The target was a bacterial CheW-like domain-containing protein, and the binder was a nanobody. The site centered on the target's strands, whose exposed backbone was flanked by hydrophobic and charged side chains.

Target sequence: MQEETKVTVIRISKRLFAVEIKFIREVLPLPKVTRLPNVEPQFYGVFNLRGRIIPLVDIAPVLGLGKQKVEDDFFVVICEVNGKISGLLTEKVLDMRILESELLRIPENDIEENMLPFISSVYKKGKSEPIFVLDMTAVFESSELNKYRFE

Starting nanobody: QVQLVETGGGLVQAGGSLRLSCAASGRLFSMSNIAWFRQAPGTEREFVALITYEGGTEYADSVKGRFVISRDNDKNMAYLQMNSLKSEDTAIYYCGANMNFEDDGLDEEDIYHYWGQGTQVTVSS

Folding the sequences together gives this model.
């Protein structure tokens, strides 16, 4: 039984990515952040979300893209995967939509090689730019994000 | 960003009706839960009603059966129909929004991070 994929579409490093809604807890504007000194570029900082300390991460380096230039109008997408919670930094949240399964294709060698392990499918409808569906389990289990455990 | 503007407040006699509107700007309205809170002088904001991004509703006990919340995503609008108004309904009414995809705790003020400026409702006895 083929199911429709419900996602939130975000922009990272001028590309469109999709995160399945089942992994998203909350989307919020960039809060005041406690920056972390002397850490790898994917770790931006932490903030207090109603009593819980949430790590903020830039997944662009994990995807093989350069780190984002974080600005005050950024958003944070709070995601939880297998009990691990992190906020993903994004420059823009576009909308929530359903990706028709017949327009999803398996990623091929026309995707940057470093991104490929973290993309479950590519969505393209007509002449629109492609949307890369993140494999959130692969992202959250990546060695880059597990270098410093924030539990 | 989401910007919210309330309209529809005014003076009404007890037993009367008013309809408040919450107009939102931006593409994020359809992802947002919308709530009405109210504040009388000298009090904290209190929850009135909410409608989730999927259309689920919840009401404070004090307004249940008298108030109806609704939304129109095509127009980026939420509405609060207030019937059988009482003097204790006199307050400034605020609409708030968040993009929380959990259905728990949505009646708490601190989960809302976008707010309108408020609209005054005055119920004369």

Numbering runs sequentially along each chain, without an antibody scheme. All structures and outcomes were computed, so experiments might show different effects on binding.

Initially, CDR3 lay along target R25 to P29 and reached target R50, with binder M99 and F101 hydrogen bonding backbone to backbone with target V27 and R25. CDR1 covered target F75 and V93 to M96, while CDR2 met target M96 and K6. Each variant was compared with the baseline, the best design up to that point.

## Variant 1: D110W/I111V

D110W/I111V in CDR3 ranked lower than the starting design. Tryptophan packed on target R50, which the aspartate had only grazed, and valine kept the isoleucine's contact there. Binder N100 lost its hydrogen bond to target E26, though the cause of the drop was not isolated.

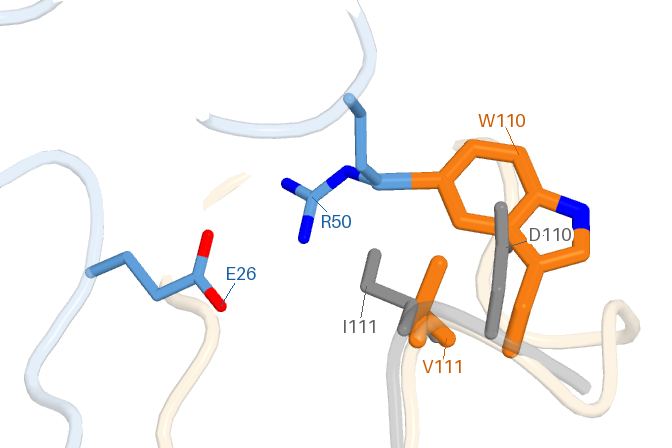
D110W and I111V near target E26 and R50, with old side chains in gray, new ones in orange and target residues in blue. Throughout, dashed lines are the polar contacts of just the one model drawn; a bond that most other predictions lack is treated as absent in the text.

## Variant 2: H113F

H113F left predicted affinity essentially unchanged, and it was not kept. Both rings rested on target L28 and P29, suggesting that this nonpolar patch accepted either.

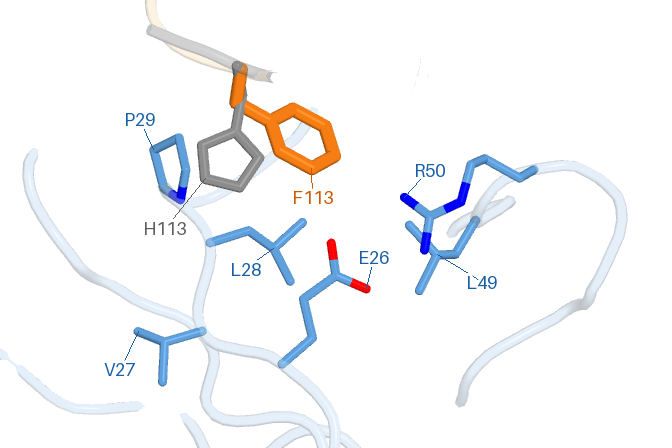
H113F beside target L28 and P29.

## Variant 3: S30Q/N100G

S30Q/N100G was predicted to weaken binding greatly. In CDR1, glutamine gained a hydrogen bond to the backbone of target M96, but in CDR3, glycine gave up the asparagine's packing and hydrogen bond with target E26. Glycine may also have loosened the loop between the backbone-pairing binder residues M99 and F101.

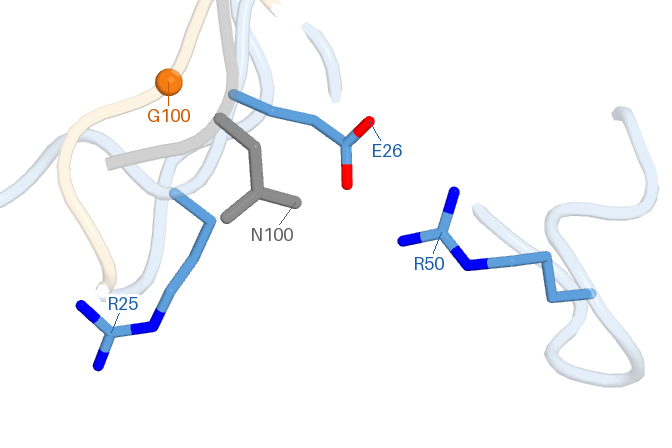
N100G near target R25 and E26.

## Variant 4: I34M/E102Q/Y114W

I34M/E102Q/Y114W was favored by the calculation and became the baseline. Binder position 34 in CDR1 had no lasting target contact before or after. Q102 still lay against target R25 but lost the glutamate's salt bridge, while W114 replaced tyrosine on target P29. The larger ring may have covered that hydrophobic surface better, although no mutation could be credited alone.

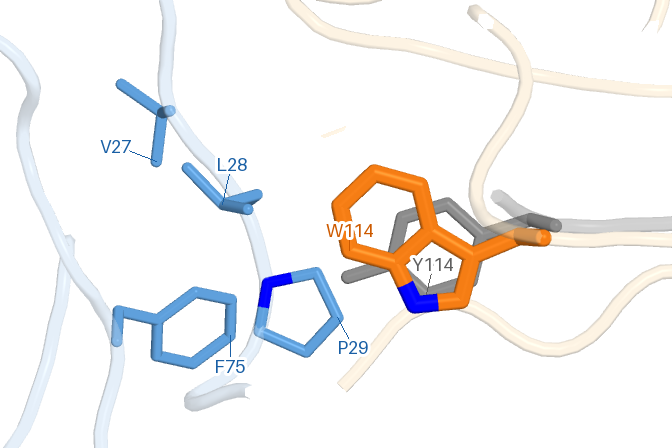
Y114W with target L28, P29 and F75.

## Variant 5: Q102Y/D110Y

Predicted affinity fell with Q102Y/D110Y. Y102 left target R25 to pack on target I21, K22 and I24 and hydrogen bond to the I21 backbone. Y110 contacted target R50, as the aspartate did in this baseline. As in variant 1, an aromatic at 110 coincided with loss of the hydrogen bond from binder N100 to target E26, and the new contacts brought no net gain.

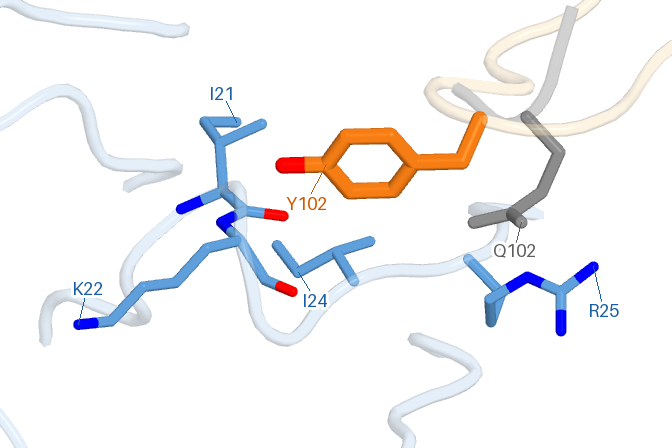
Q102Y among target I21, K22, I24 and R25.

## Variant 6: I111Y/H113F

I111Y/H113F was predicted to stabilize the complex, and both mutations were carried forward. Tyrosine replaced isoleucine against target R50, where an aromatic face can suit arginine's flat, charged end. F113 stayed on target L28 and P29. The baseline's hydrogen bonds from binder H113 and N100 to target E26 both disappeared, so neither seemed essential. H113F had been neutral earlier, making I111Y the likelier contributor, though the background had since changed.

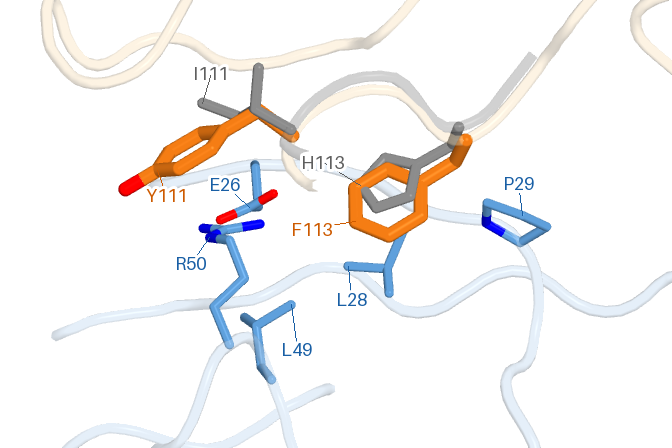
I111Y and H113F with target L28, P29 and R50.

## Variant 7: N100G/D110N

N100G/D110N ranked far lower. Binder N100 had packed on target E26 and D110 on target R50, but the variant could not be placed reliably, leaving its contacts unknown. A second large drop involving N100G suggested that glycine suited this position poorly, although it was never tested alone.

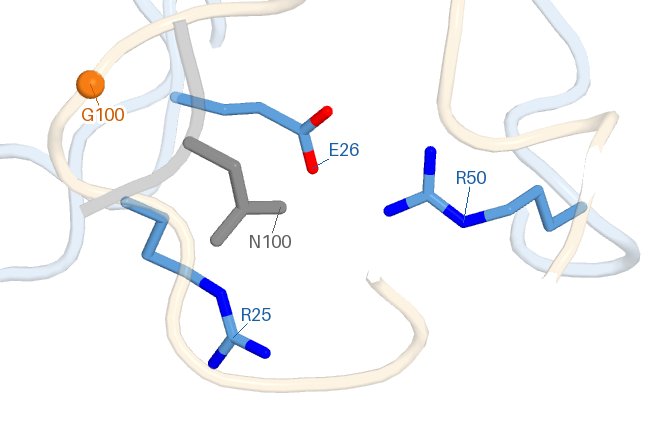
N100G, overlaid on the earlier design's pose, near target R25 and E26.

## Variant 8: Y53E/N100F/Y111F

The calculation disfavored Y53E/N100F/Y111F. In CDR2, glutamate lost most of the tyrosine's contact with target M96. The phenylalanines kept their predecessors' partners, target E26 for position 100 and R50 for 111. Removing polar groups beside those charges may have been costly, but the contacts did not settle it.

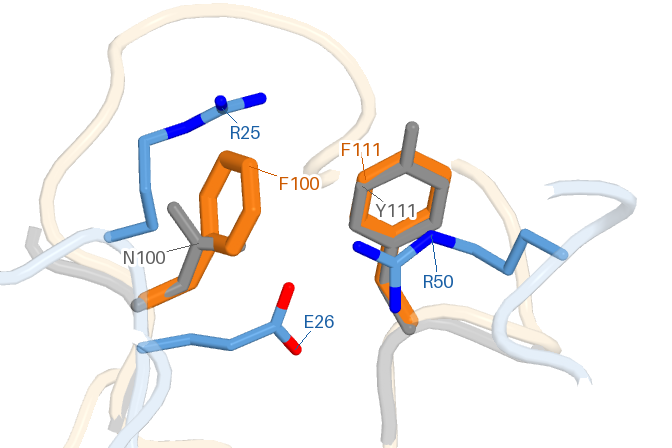
N100F and Y111F near target E26 and R50.

## Variant 9: M99W/W114L

M99W/W114L was predicted to destabilize the complex. W99 preserved the methionine's backbone bond and packing with target V27 and also reached target F75. Leucine at 114, however, let go of target L28 and P29. Binder L28, M31 and F113 also lost contact with target F75, V93 and L28, respectively, suggesting that the change in bulk disturbed neighboring packing.

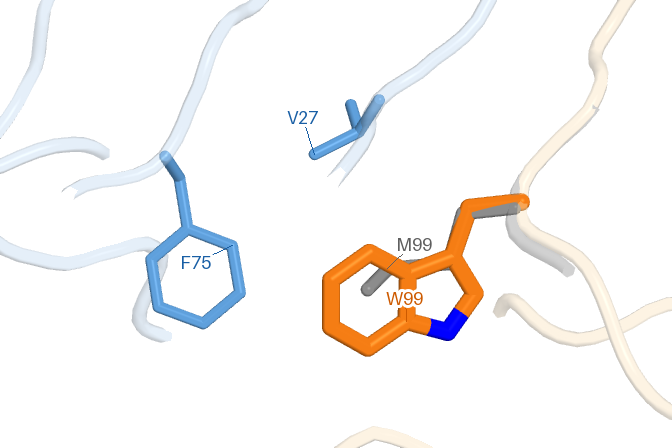
M99W beside target V27 and F75.

## Variant 10: Y53A

Y53A ranked about level with the baseline, which was retained. Alanine gave up the tyrosine's packing on target M96, and binder M31 slipped off target V93. Those contacts apparently contributed little.

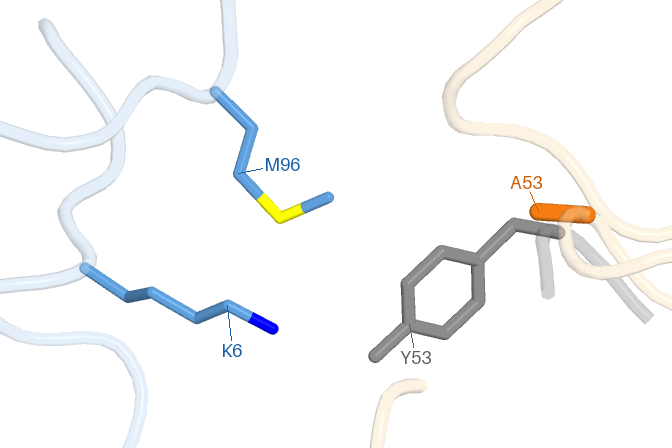
Y53A near target K6 and M96.

## Variant 11: F101S/D110G/F113Q

With F101S/D110G/F113Q, predicted affinity fell sharply. Binder F101 had covered target I21 and I24, D110 had met target R50, and F113 had sat on target L28 and P29. No trustworthy binding pose emerged. Replacing both phenylalanines with polar residues plausibly removed hydrophobic anchors, and glycine may have added flexibility.

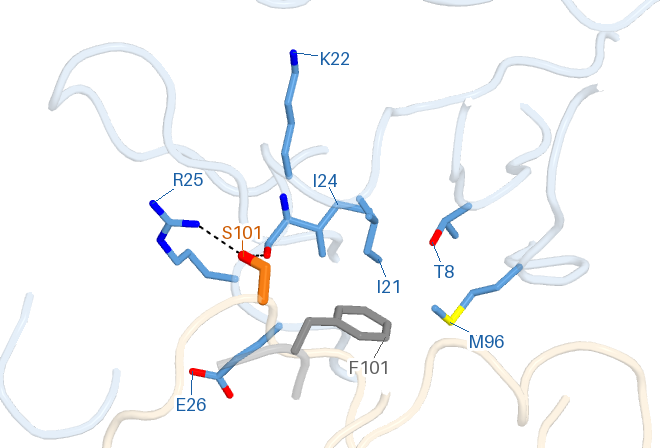
F101S with target I21, I24 and R25.

## Variant 12: Q102D/D110G/W114M

Q102D/D110G/W114M was strongly disfavored by the calculation. D102 stayed against target R25 without forming a salt bridge, and G110 only brushed target R50. Methionine, like leucine before it, failed to hold the tryptophan's contacts with target L28 and P29, hinting that position 114 needed a broad ring.

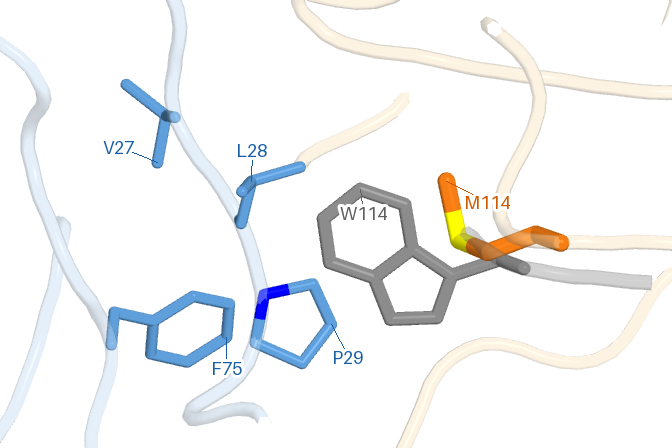
W114M near target L28, P29 and F75.

## Variant 13: E58K

E58K in CDR2 was predicted to strengthen binding and joined the baseline. Neither side chain made steady contact with the target, so the contacts did not explain the gain. Longer-range electrostatics or an effect within the nanobody were possibilities.

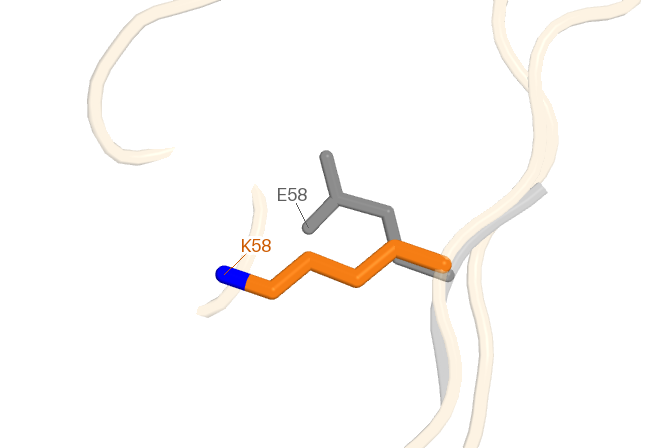
E58K, with no target residue close enough to be drawn.

## Variant 14: L28I/Y111D/W114A

L28I/Y111D/W114A ranked much lower. In CDR1, isoleucine kept target V93 but lost the leucine's contact with target F75. Alanine abandoned target L28, P29 and F75, all covered by W114 in this baseline. D111 traded ring packing for a salt bridge with target R50, which apparently could not offset the lost hydrophobic contact.

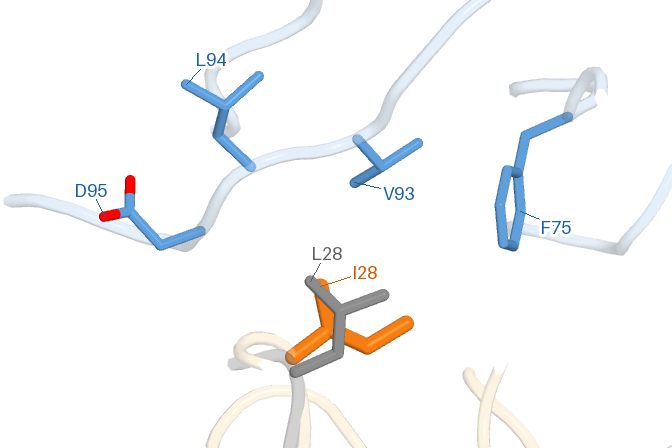
L28I near target F75 and V93.

## Variant 15: L28M/F101G

L28M/F101G was predicted to destabilize the complex severely, and its pose was too uncertain to interpret. Binder L28 had packed on target F75 and V93, while F101 had packed on target I24 and paired with the R25 backbone. As in variant 11, losing the F101 ring was a plausible cause, though L28M could have contributed.

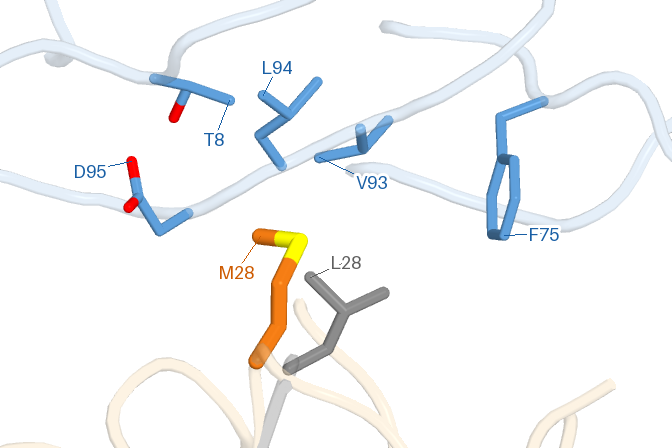
L28M, overlaid on the earlier design's pose, near target F75 and V93.

## Variant 16: R27K/Y111I

R27K/Y111I lowered predicted affinity. In CDR1, arginine had formed a salt bridge with target D95 despite the like charge of target R97 nearby, whereas lysine merely grazed target L94. Isoleucine kept little of the tyrosine's contact with target R50. Either loss could have accounted for the drop.

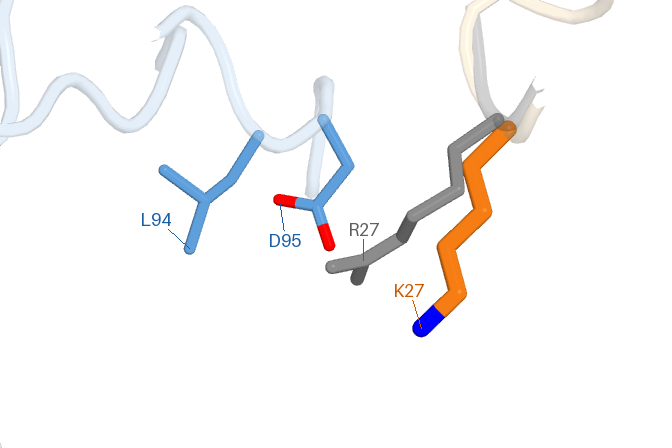
R27K beside target L94 and D95.

## The resulting design

The best design was variant 13, carrying I34M/E58K/E102Q/I111Y/H113F/Y114W. It ranked far higher than the start, and its interface was predicted with confidence.

Final nanobody: QVQLVETGGGLVQAGGSLRLSCAASGRLFSMSNMAWFRQAPGTEREFVALITYEGGTKYADSVKGRFVISRDNDKNMAYLQMNSLKSEDTAIYYCGANMNFQDDGLDEEDYYFWWGQGTQVTVSS

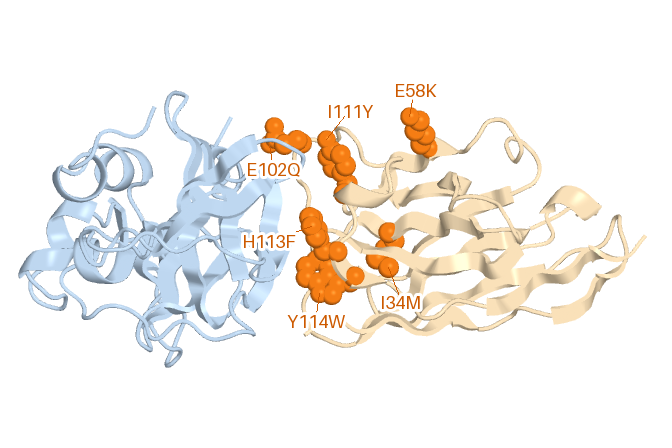
The final complex, with the target in pale blue, the binder in pale orange and side chains that differ from the start as orange spheres.

## What the target wanted

The predictions favored a CDR3 paired with the target backbone through binder M99 and F101, with aromatics at 101 against target I24, at 111 against target R50, and at 113 and 114 over target L28 and P29. The best design also kept binder L28 on target F75 and V93, M31 near target V93 and M96, and salt bridges from R27 and E54 to target D95 and K6. Lysine was preferred to glutamate at binder 58 for unclear reasons, while Y53 appeared dispensable.

The calculation disfavored variants with glycine at binder 100 or 101, replacements for D110, or nonaromatic residues at 114. Most of these came in combinations, so individual blame remained uncertain. Overall, it favored keeping the hydrophobic patches covered over adding isolated hydrogen bonds or salt bridges.